User: The target is a macro domain-containing protein, possibly just one domain of it: MQFPTPPTGTIFVFGSNLAGRHGKGAALTAVRRHGAIPGQGEGLQGQSYGIPTKDERIATLSLDRIEWHVIRFVEFAIDNPQLRFFVTRIGCGLAGYDDDEIAPFFKDAPENCMLPAGWRS

The starting binder is this nanobody: EVQLVESGGGLVQPGRSLTLSCAASGSDVSRYEFGWYRQAPGKQRELVAAILRGRTFYADSVKGRFTISRDNAKNSIYLQMNSLRPEDTALYYCARVGLGFFNIPYWGQGTQVTVSS

Modelled complex:
Amino acid sequence: MQFPTPPTGTIFVFGSNLAGRHGKGAALTAVRRHGAIPGQGEGLQGQSYGIPTKDERIATLSLDRIEWHVIRFVEFAIDNPQLRFFVTRIGCGLAGYDDDEIAPFFKDAPENCMLPAGWRS
Amino acid sequence: EVQLVESGGGLVQPGRSLTLSCAASGSDVSRYEFGWYRQAPGKQRELVAAILRGRTFYADSVKGRFTISRDNAKNSIYLQMNSLRPEDTALYYCARVGLGFFNIPYWGQGTQVTVSS
Repeated sequence: MQFPTPPTGTIFVFGSNLAGRHGKGAALTAVRRHGAIPGQGEGLQGQSYGIPTKDERIATLSLDRIEWHVIRFVEFAIDNPQLRFFVTRIGCGLAGYDDDEIAPFFKDAPENCMLPAGWRS
Repeated sequence: EVQLVESGGGLVQPGRSLTLSCAASGSDVSRYEFGWYRQAPGKQRELVAAILRGRTFYADSVKGRFTISRDNAKNSIYLQMNSLRPEDTALYYCARVGLGFFNIPYWGQGTQVTVSS
């Protein structure tokens, strides 16, 4: 079995859809600049990490579903202290949630996560 | 090597209960996300319930009827299924979900649950 090369530097964390259609916003930036993989909706991909905020039909996920995906990310970040994560305002663009609704999901994010302004208070 | 072995499936009448079990080896159930997925004929596999570090998730279709739990001493995950309905008929899999660069998802072989009169 062949493992991919571990990523180095900062991981670009973007809001995704479960289908991995990375066609707009931070997801498009992730494909163009950070190695995100079309067709992969969640998790580490190249120098990026997808947190799903929309389902496979591009409909916005409920806050409970997004929170579960954020919990997955936070646990991944805790387990990978050698990596740094640049977290975008997932869920607050096309998915339509307010910062106050999403930011609390990151309350346990480790210090290797660079969160959007105001999300760590 | 991670192995997941499901048990507890069967044929039951609507309204009855079943408990599914998933014995894990090679992976600590207390450190990784484990979940129950199901796939009915002609449908996509769907997440039914998941557990990660004391947090749980349930699909809307099963909330209030199904309960996921973990026994760290037995390194096992359970799904208590109450008030079963014919639409719960499916092949149920235990899974460990991987999300990192060593991201190898592990699936059990599945256990069949059939709910019919």

Where do they meet?

Model: All structures and binding effects here are computed predictions, not measurements. Numbering runs sequentially along each chain, without an antibody scheme.

The site spans a helical surface of the target, where W68 and I71 lie among the charged R65, R72, E75 and D79, and a loop carrying E42, G43 and L44. The binder meets the helix mainly through CDR2 and E33 of CDR1, while its CDR3 reaches the loop.

User: Binder E33 hydrogen-bonds to target W68, forms a salt bridge with R72 and rests against both. Binder F102, in CDR3, touches target F3. Is E33→Y + F102→Y expected to keep, gain or lose binding?

Model: Likely to lose binding, by a wide margin. No reliable pose emerges. Losing the salt bridge is a plausible cause, but this variant cannot separate the two mutations.

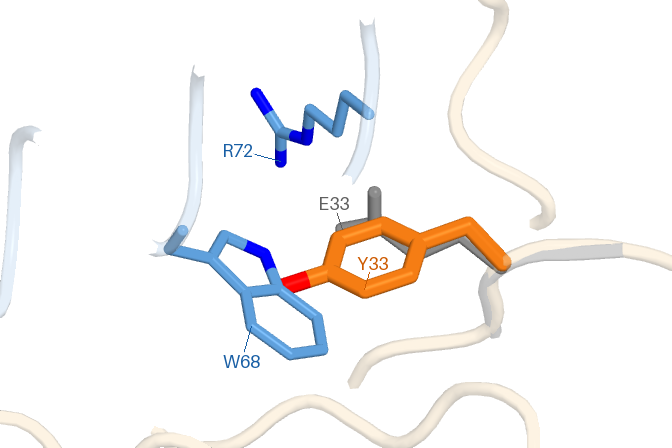
E33→Y overlaid on the earlier pose, with the old side chain gray, the new one orange, and target W68 and R72 blue. Dashes in these pictures mark polar contacts in a single prediction; a bond that most other predictions lack is treated as absent in the text.

User: Would E33→L alone, replacing that same partner of target W68 and R72, make a stronger or a weaker candidate?

Model: Much weaker, the prediction suggests, again without a dependable pose. Leucine is close to glutamate in size but can neither pair with arginine nor accept a side-chain hydrogen bond, so the carboxylate probably matters here.

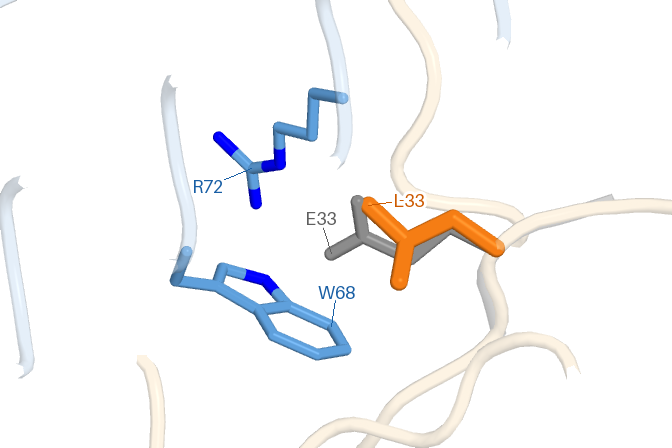
E33→L overlaid on the earlier pose beside target W68 and R72.

User: In the binder's CDR2, A50 lies against target W68, which binder I51 only grazes. Would you keep A50→Y + I51→F or drop it?

Model: Drop it; predicted binding suffers badly, and the binder cannot be placed with confidence. Tyrosine may crowd target W68, or phenylalanine may disturb the shape of CDR2. The starting design remains the running best.

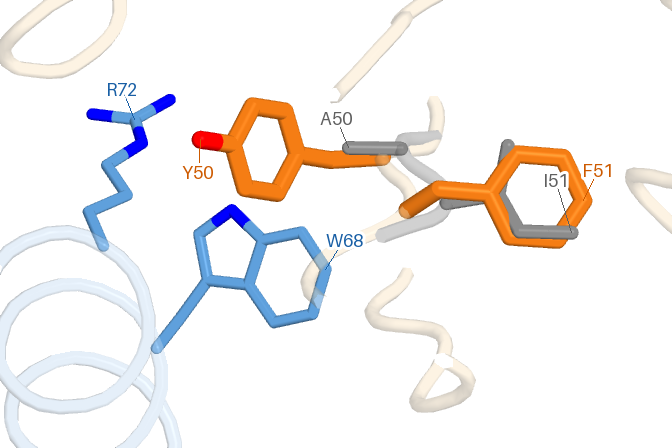
A50→Y + I51→F overlaid on the earlier pose near target W68 and R72.

User: Binder R55, in CDR2, forms a salt bridge with target E67 and touches W68 and I71, close to the target's like-charged K107. Binder I104, in CDR3, has no lasting contact. Should R55→H + I104→L keep, gain or lose binding?

Model: Likely to gain a great deal of binding, so both mutations enter the running best. H55 still touches target W68 and I71 and trades the salt bridge for packing and a hydrogen bond with E75, which binder R53 stops leaning on. L104 makes no regular contact. A shorter, mostly neutral histidine may fit better and ease repulsion from target K107, though neither mutation is tested alone.

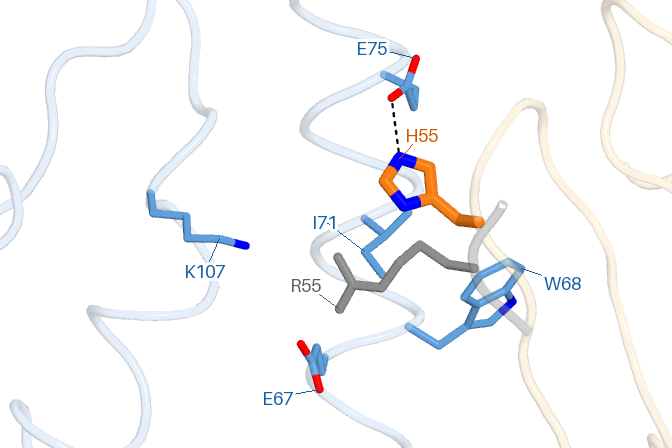
R55→H with target E67, W68, I71, E75 and K107.

User: Binder A50 offers target W68 just a methyl group. Is A50→E a stronger or a weaker candidate?

Model: Weaker, as modelled. Yet E50 forms salt bridges with target R65 and R72, and both touches and hydrogen-bonds to W68. Elsewhere, binder F101 leaves target L44. Fitting a larger, charged group here and stripping away its water may cost more than the new bonds return.

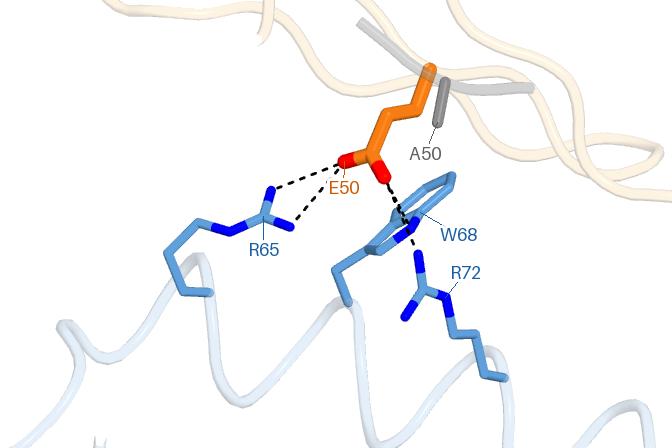
A50→E with target R65, W68 and R72.

User: Binder A50 touches target W68, and binder H55 meets target W68, I71 and E75. Keep or drop A50→V + H55→E?

Model: Drop it; computed binding falls sharply, leaving no trustworthy pose. Glutamate could repel target E75, and branched valine could crowd W68, but their shares of the loss are unknown.

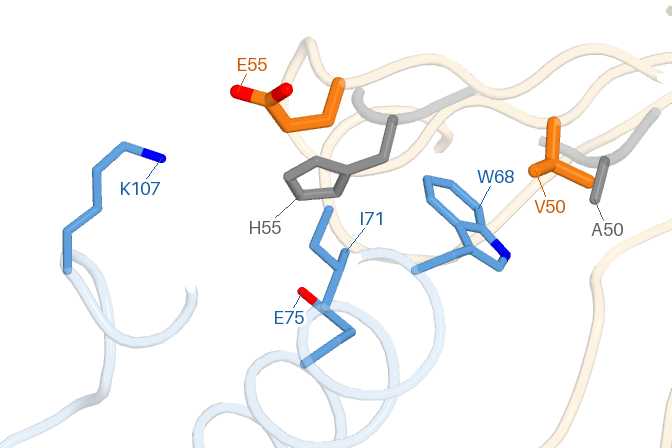
A50→V + H55→E with target W68, I71, E75 and K107.

User: H55→K alone replaces the binder ring that touches target W68 and I71 and hydrogen-bonds to E75. Is binding expected to hold, rise or fall?

Model: Likely to fall steeply. K55 retains only the contact with target I71. A positive charge near E75 is apparently no substitute for histidine's compact shape and well-placed hydrogen bond.

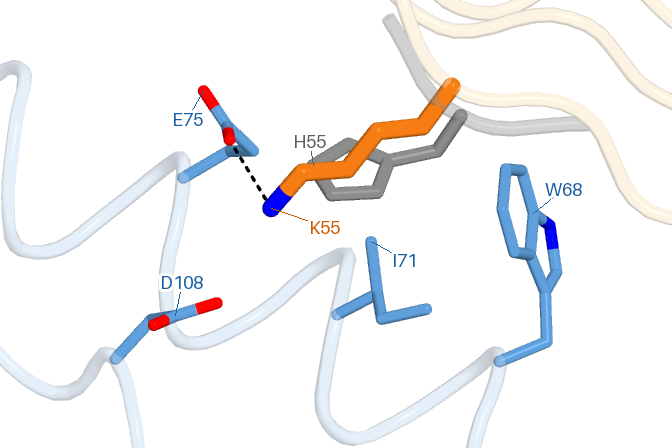
H55→K with target W68, I71, E75 and D108.

User: Binder Y106, at the end of CDR3, has no persistent target contact. Would Y106→V be stronger or weaker?

Model: Neither; it seems equivalent in the prediction. Valine also finds no stable partner, which probably explains the tolerance, although binder R53 settles against target E75 again. The running best retains Y106.

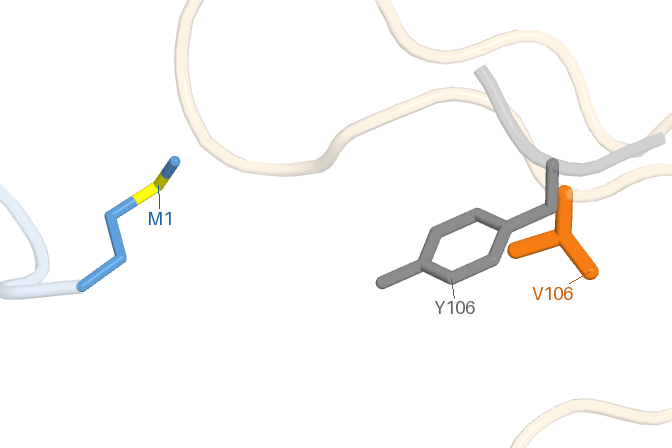
Y106→V with target M1.

User: Binder G98, also in CDR3, likewise has no regular contact. Would you keep G98→P?

Model: Keep it; predicted binding improves, and it joins the running best. Proline makes no stable contact itself, but its neighbours rearrange. Binder L99 moves from target E42 and R72 to E75, binder G100 gains a backbone-to-backbone hydrogen bond with target L44, and binder F102 reaches target E42. Binder E33 loses its hydrogen bond to target W68. Proline restricts the backbone, so it may hold CDR3 in a shape that suits the site.

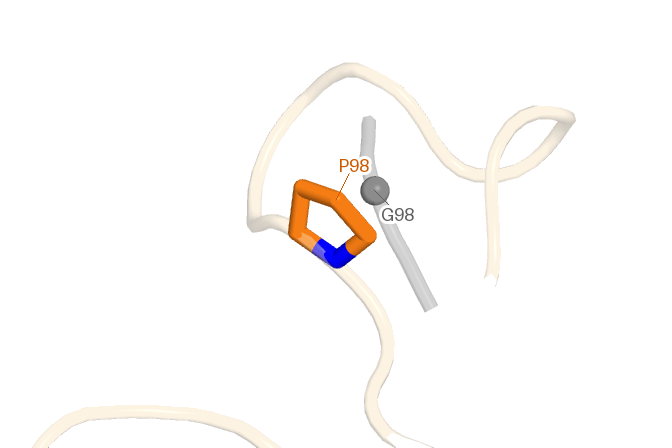
G98→P, with no target residue near enough to draw.

User: Binder L99 now rests against target E75. Is L99→R expected to keep, gain or lose binding?

Model: Likely to lose binding heavily. R99 forms a salt bridge with target D79, binder E33 regains its hydrogen bond, and binder F101 finds target Q40. However, binder G100 and F101 both let go of target L44, and binder F102 leaves target E42. Reaching for the charge may pull CDR3 out of position on the target's loop.

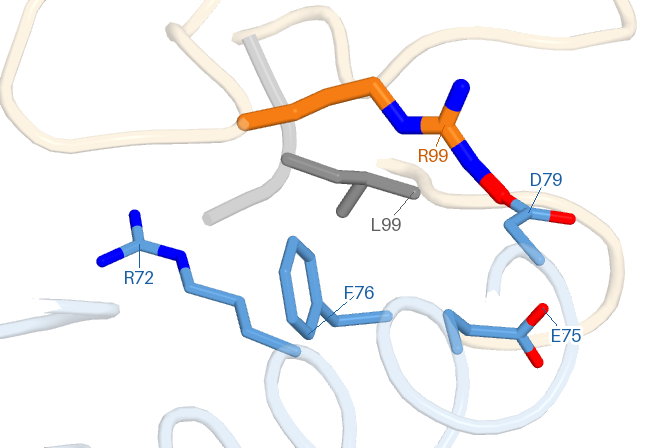
L99→R with target R72, E75, F76 and D79.

User: A50→L puts a larger hydrophobic group where the binder's alanine touches target W68. Stronger or weaker?

Model: Weaker, by the prediction. L50 still touches only target W68. Binder E33 recovers its hydrogen bond and F101 meets target Q40, but CDR3 loses its contacts with target E75 and L44. The extra bulk seems to shift how the binder sits.

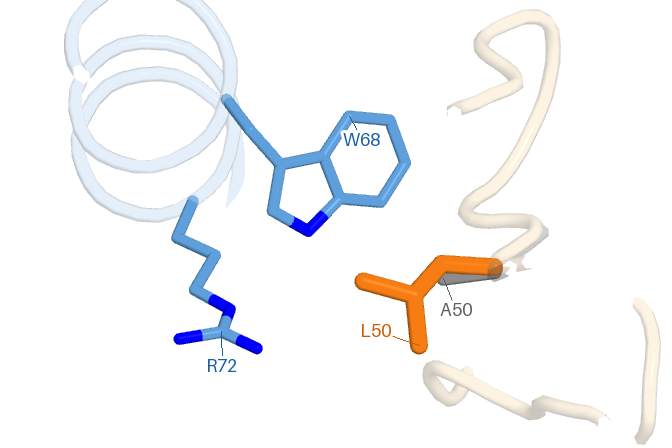
A50→L with target W68 and R72.

User: A50→D puts a short acid at that same contact with target W68. Keep it or drop it?

Model: Drop it; modelled binding suffers greatly. D50 touches target W68 without the salt bridges glutamate makes. Binder G100 loses its bond to target L44, and binder F102 leaves target E42 and G43. An unpaired charge against an aromatic ring is probably costly, and small, neutral alanine stays.

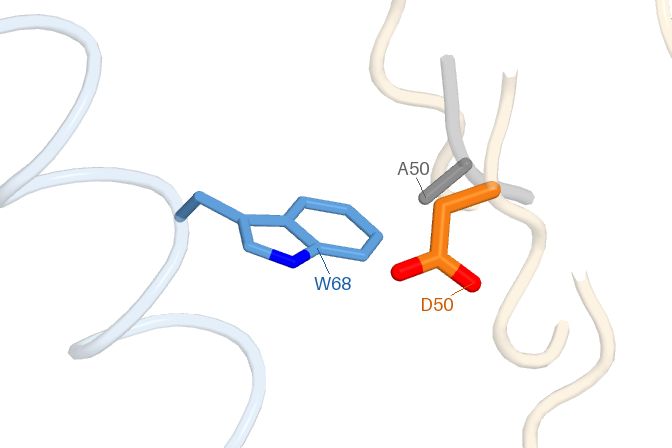
A50→D with target W68.

User: Binder G100 hydrogen-bonds through its backbone to that of target L44. Should G100→M keep, gain or lose binding?

Model: Likely to lose binding. Methionine lies against target L44, but the backbone bond disappears, as do CDR3 contacts with target E42, G43 and E75. Binder E33 does regain its hydrogen bond. Glycine may permit a close approach or a backbone turn that a side chain hinders.

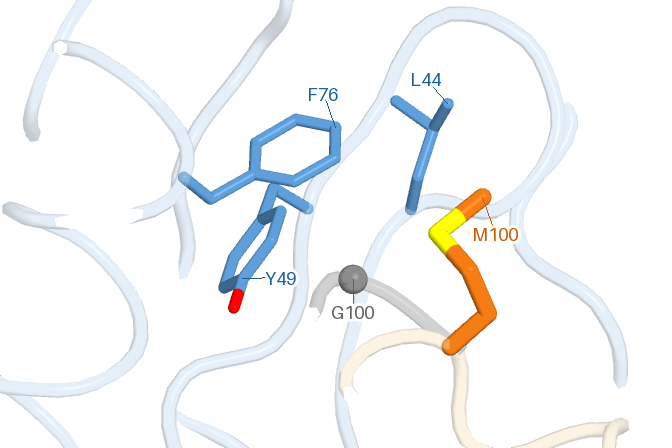
G100→M with target L44, Y49 and F76.

User: In the running best, binder F102 sits against target E42, G43 and R72. Is F102→Y alone a stronger or a weaker candidate?

Model: Neither; predicted binding is about equal, so it is not carried forward. Tyrosine preserves those contacts and adds a hydrogen bond to target Y49, while binder H55 slips off target W68. The new bond may only repay the hydroxyl's lost bonds to water. This also points to E33→Y as the likelier problem in the earlier pair, although the background differs.

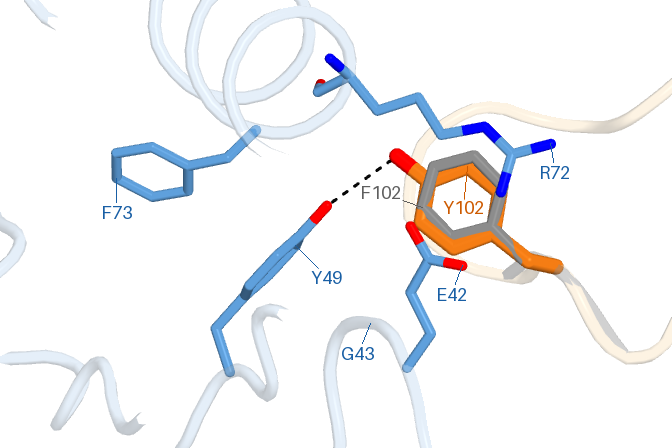
F102→Y with target E42, G43, Y49, R72 and F73.

User: Binder R53, in CDR2, lies against target E75 and forms salt bridges with E75 and D79. Would you keep or drop R53→F?

Model: Drop it; expected binding is far poorer, and no convincing pose appears. Phenylalanine cannot pair with either acid, which suggests this patch needs a positive partner.

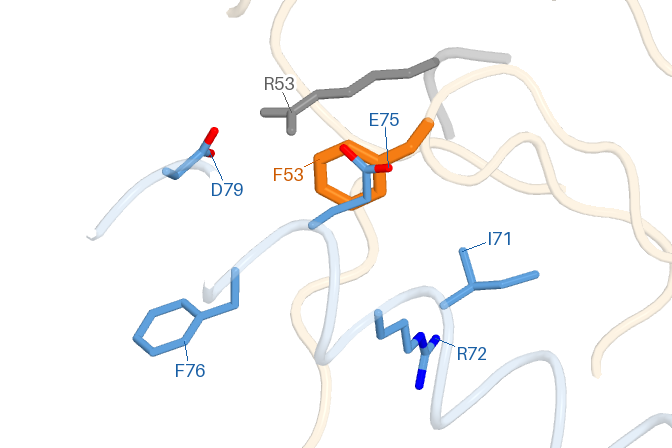
R53→F overlaid on the earlier pose near target I71, R72, E75, F76 and D79.

User: Binder F57, in CDR2, touches target R65 and W68, while binder F102 covers target E42, G43 and R72. Is F57→T + F102→W expected to keep, gain or lose binding?

Model: Likely to keep it, leaving the running best unchanged. T57 touches target W68 and hydrogen-bonds to R65. W102 touches target E42 and R72 and hydrogen-bonds to Y49. Binder L99 and F101 lose their respective contacts with target E75 and L44, so new polar bonds may be offsetting lost packing.

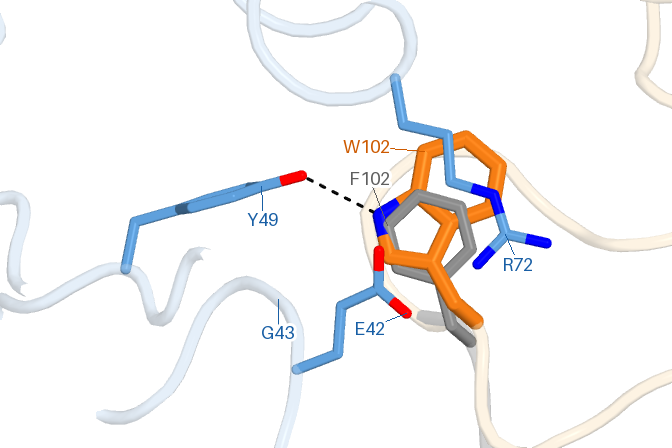
F102→W with target E42, G43, Y49 and R72.

User: Binder V97, in CDR3, makes no sustained contact. Would V97→L be stronger or weaker?

Model: Neither; it is computed to be about equivalent. The longer leucine only brushes target R72, probably too lightly to matter. V97 stays.

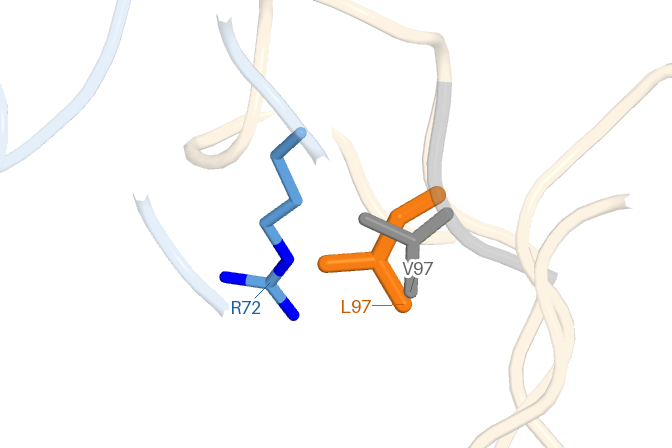
V97→L with target R72.

User: F102→P removes the binder's aromatic ring from target E42, G43 and R72. Keep it or drop it?

Model: Keep it; modelled binding improves, making this the running best. Proline touches the same target residues, binder N103 now reaches target Q40, and binder E33 recovers its hydrogen bond to target W68. Since phenylalanine, tyrosine and tryptophan variants fare alike, the benefit may come from a compact ring that steadies the turn in CDR3.

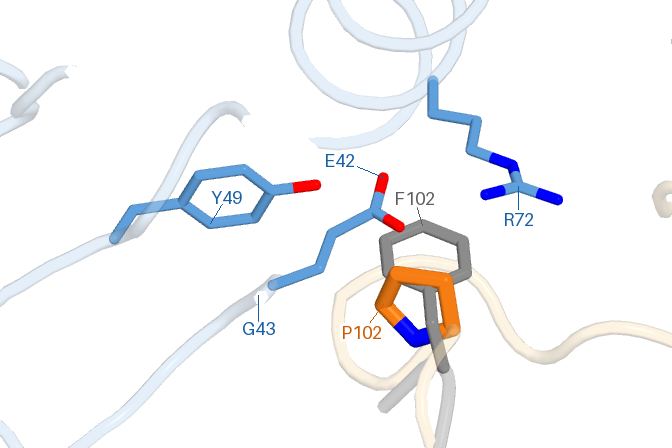
F102→P with target E42, G43, Y49 and R72.

User: Binder F57 now contacts target D64, R65 and W68. With F57→I, is binding expected to hold, rise or fall?

Model: Likely to hold. Isoleucine touches only target W68, the packing partner it shares with phenylalanine and threonine, so the others may be dispensable. The running best retains F57.

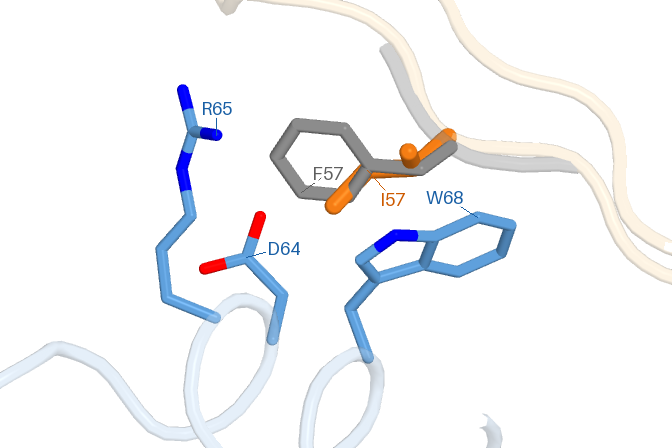
F57→I with target D64, R65 and W68.

User: Which design comes out best overall?

Model: The one carrying R55→H + G98→P + F102→P + I104→L. It is predicted to bind far better than the start, with a confidently modelled interface. Its sequence is: EVQLVESGGGLVQPGRSLTLSCAASGSDVSRYEFGWYRQAPGKQRELVAAILRGHTFYADSVKGRFTISRDNAKNSIYLQMNSLRPEDTALYYCARVPLGFPNLPYWGQGTQVTVSS

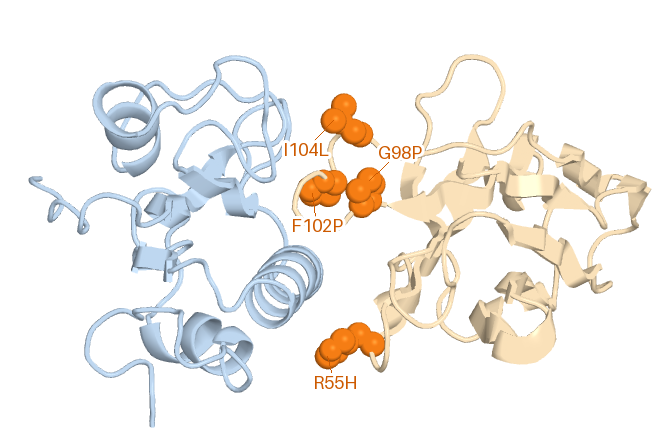
The whole final complex, with the target pale blue, the binder pale orange and the side chains that differ from the start as orange spheres.

User: What does this target want from a binder?

Model: Along the helix, the predictions favor an acid at binder position 33 for target R72 and W68, arginine at 53 for target E75 and D79, and histidine at 55 to cover target W68 and I71 while bonding to E75. Alanine suits binder position 50, tight against target W68. Binder L52 also lies on the helix, though no variant tests it.

In CDR3, they favor prolines at 98 and 102, probably for shape, with leucine at 99 against target E75 and F76, and glycine at 100 for the backbone bond to target L44. Binder positions 57, 97 and 106 tolerate the substitutions tried.

The predictions argue against removing the binder's charges at 33 or 53, adding bulk or charge at 50, putting lysine at 55, or putting a long side chain at 100. They also caution against judging a mutation by its new salt bridges: A50→E and L99→R both make them, yet both give up contact with the target's L44 and are expected to bind less well.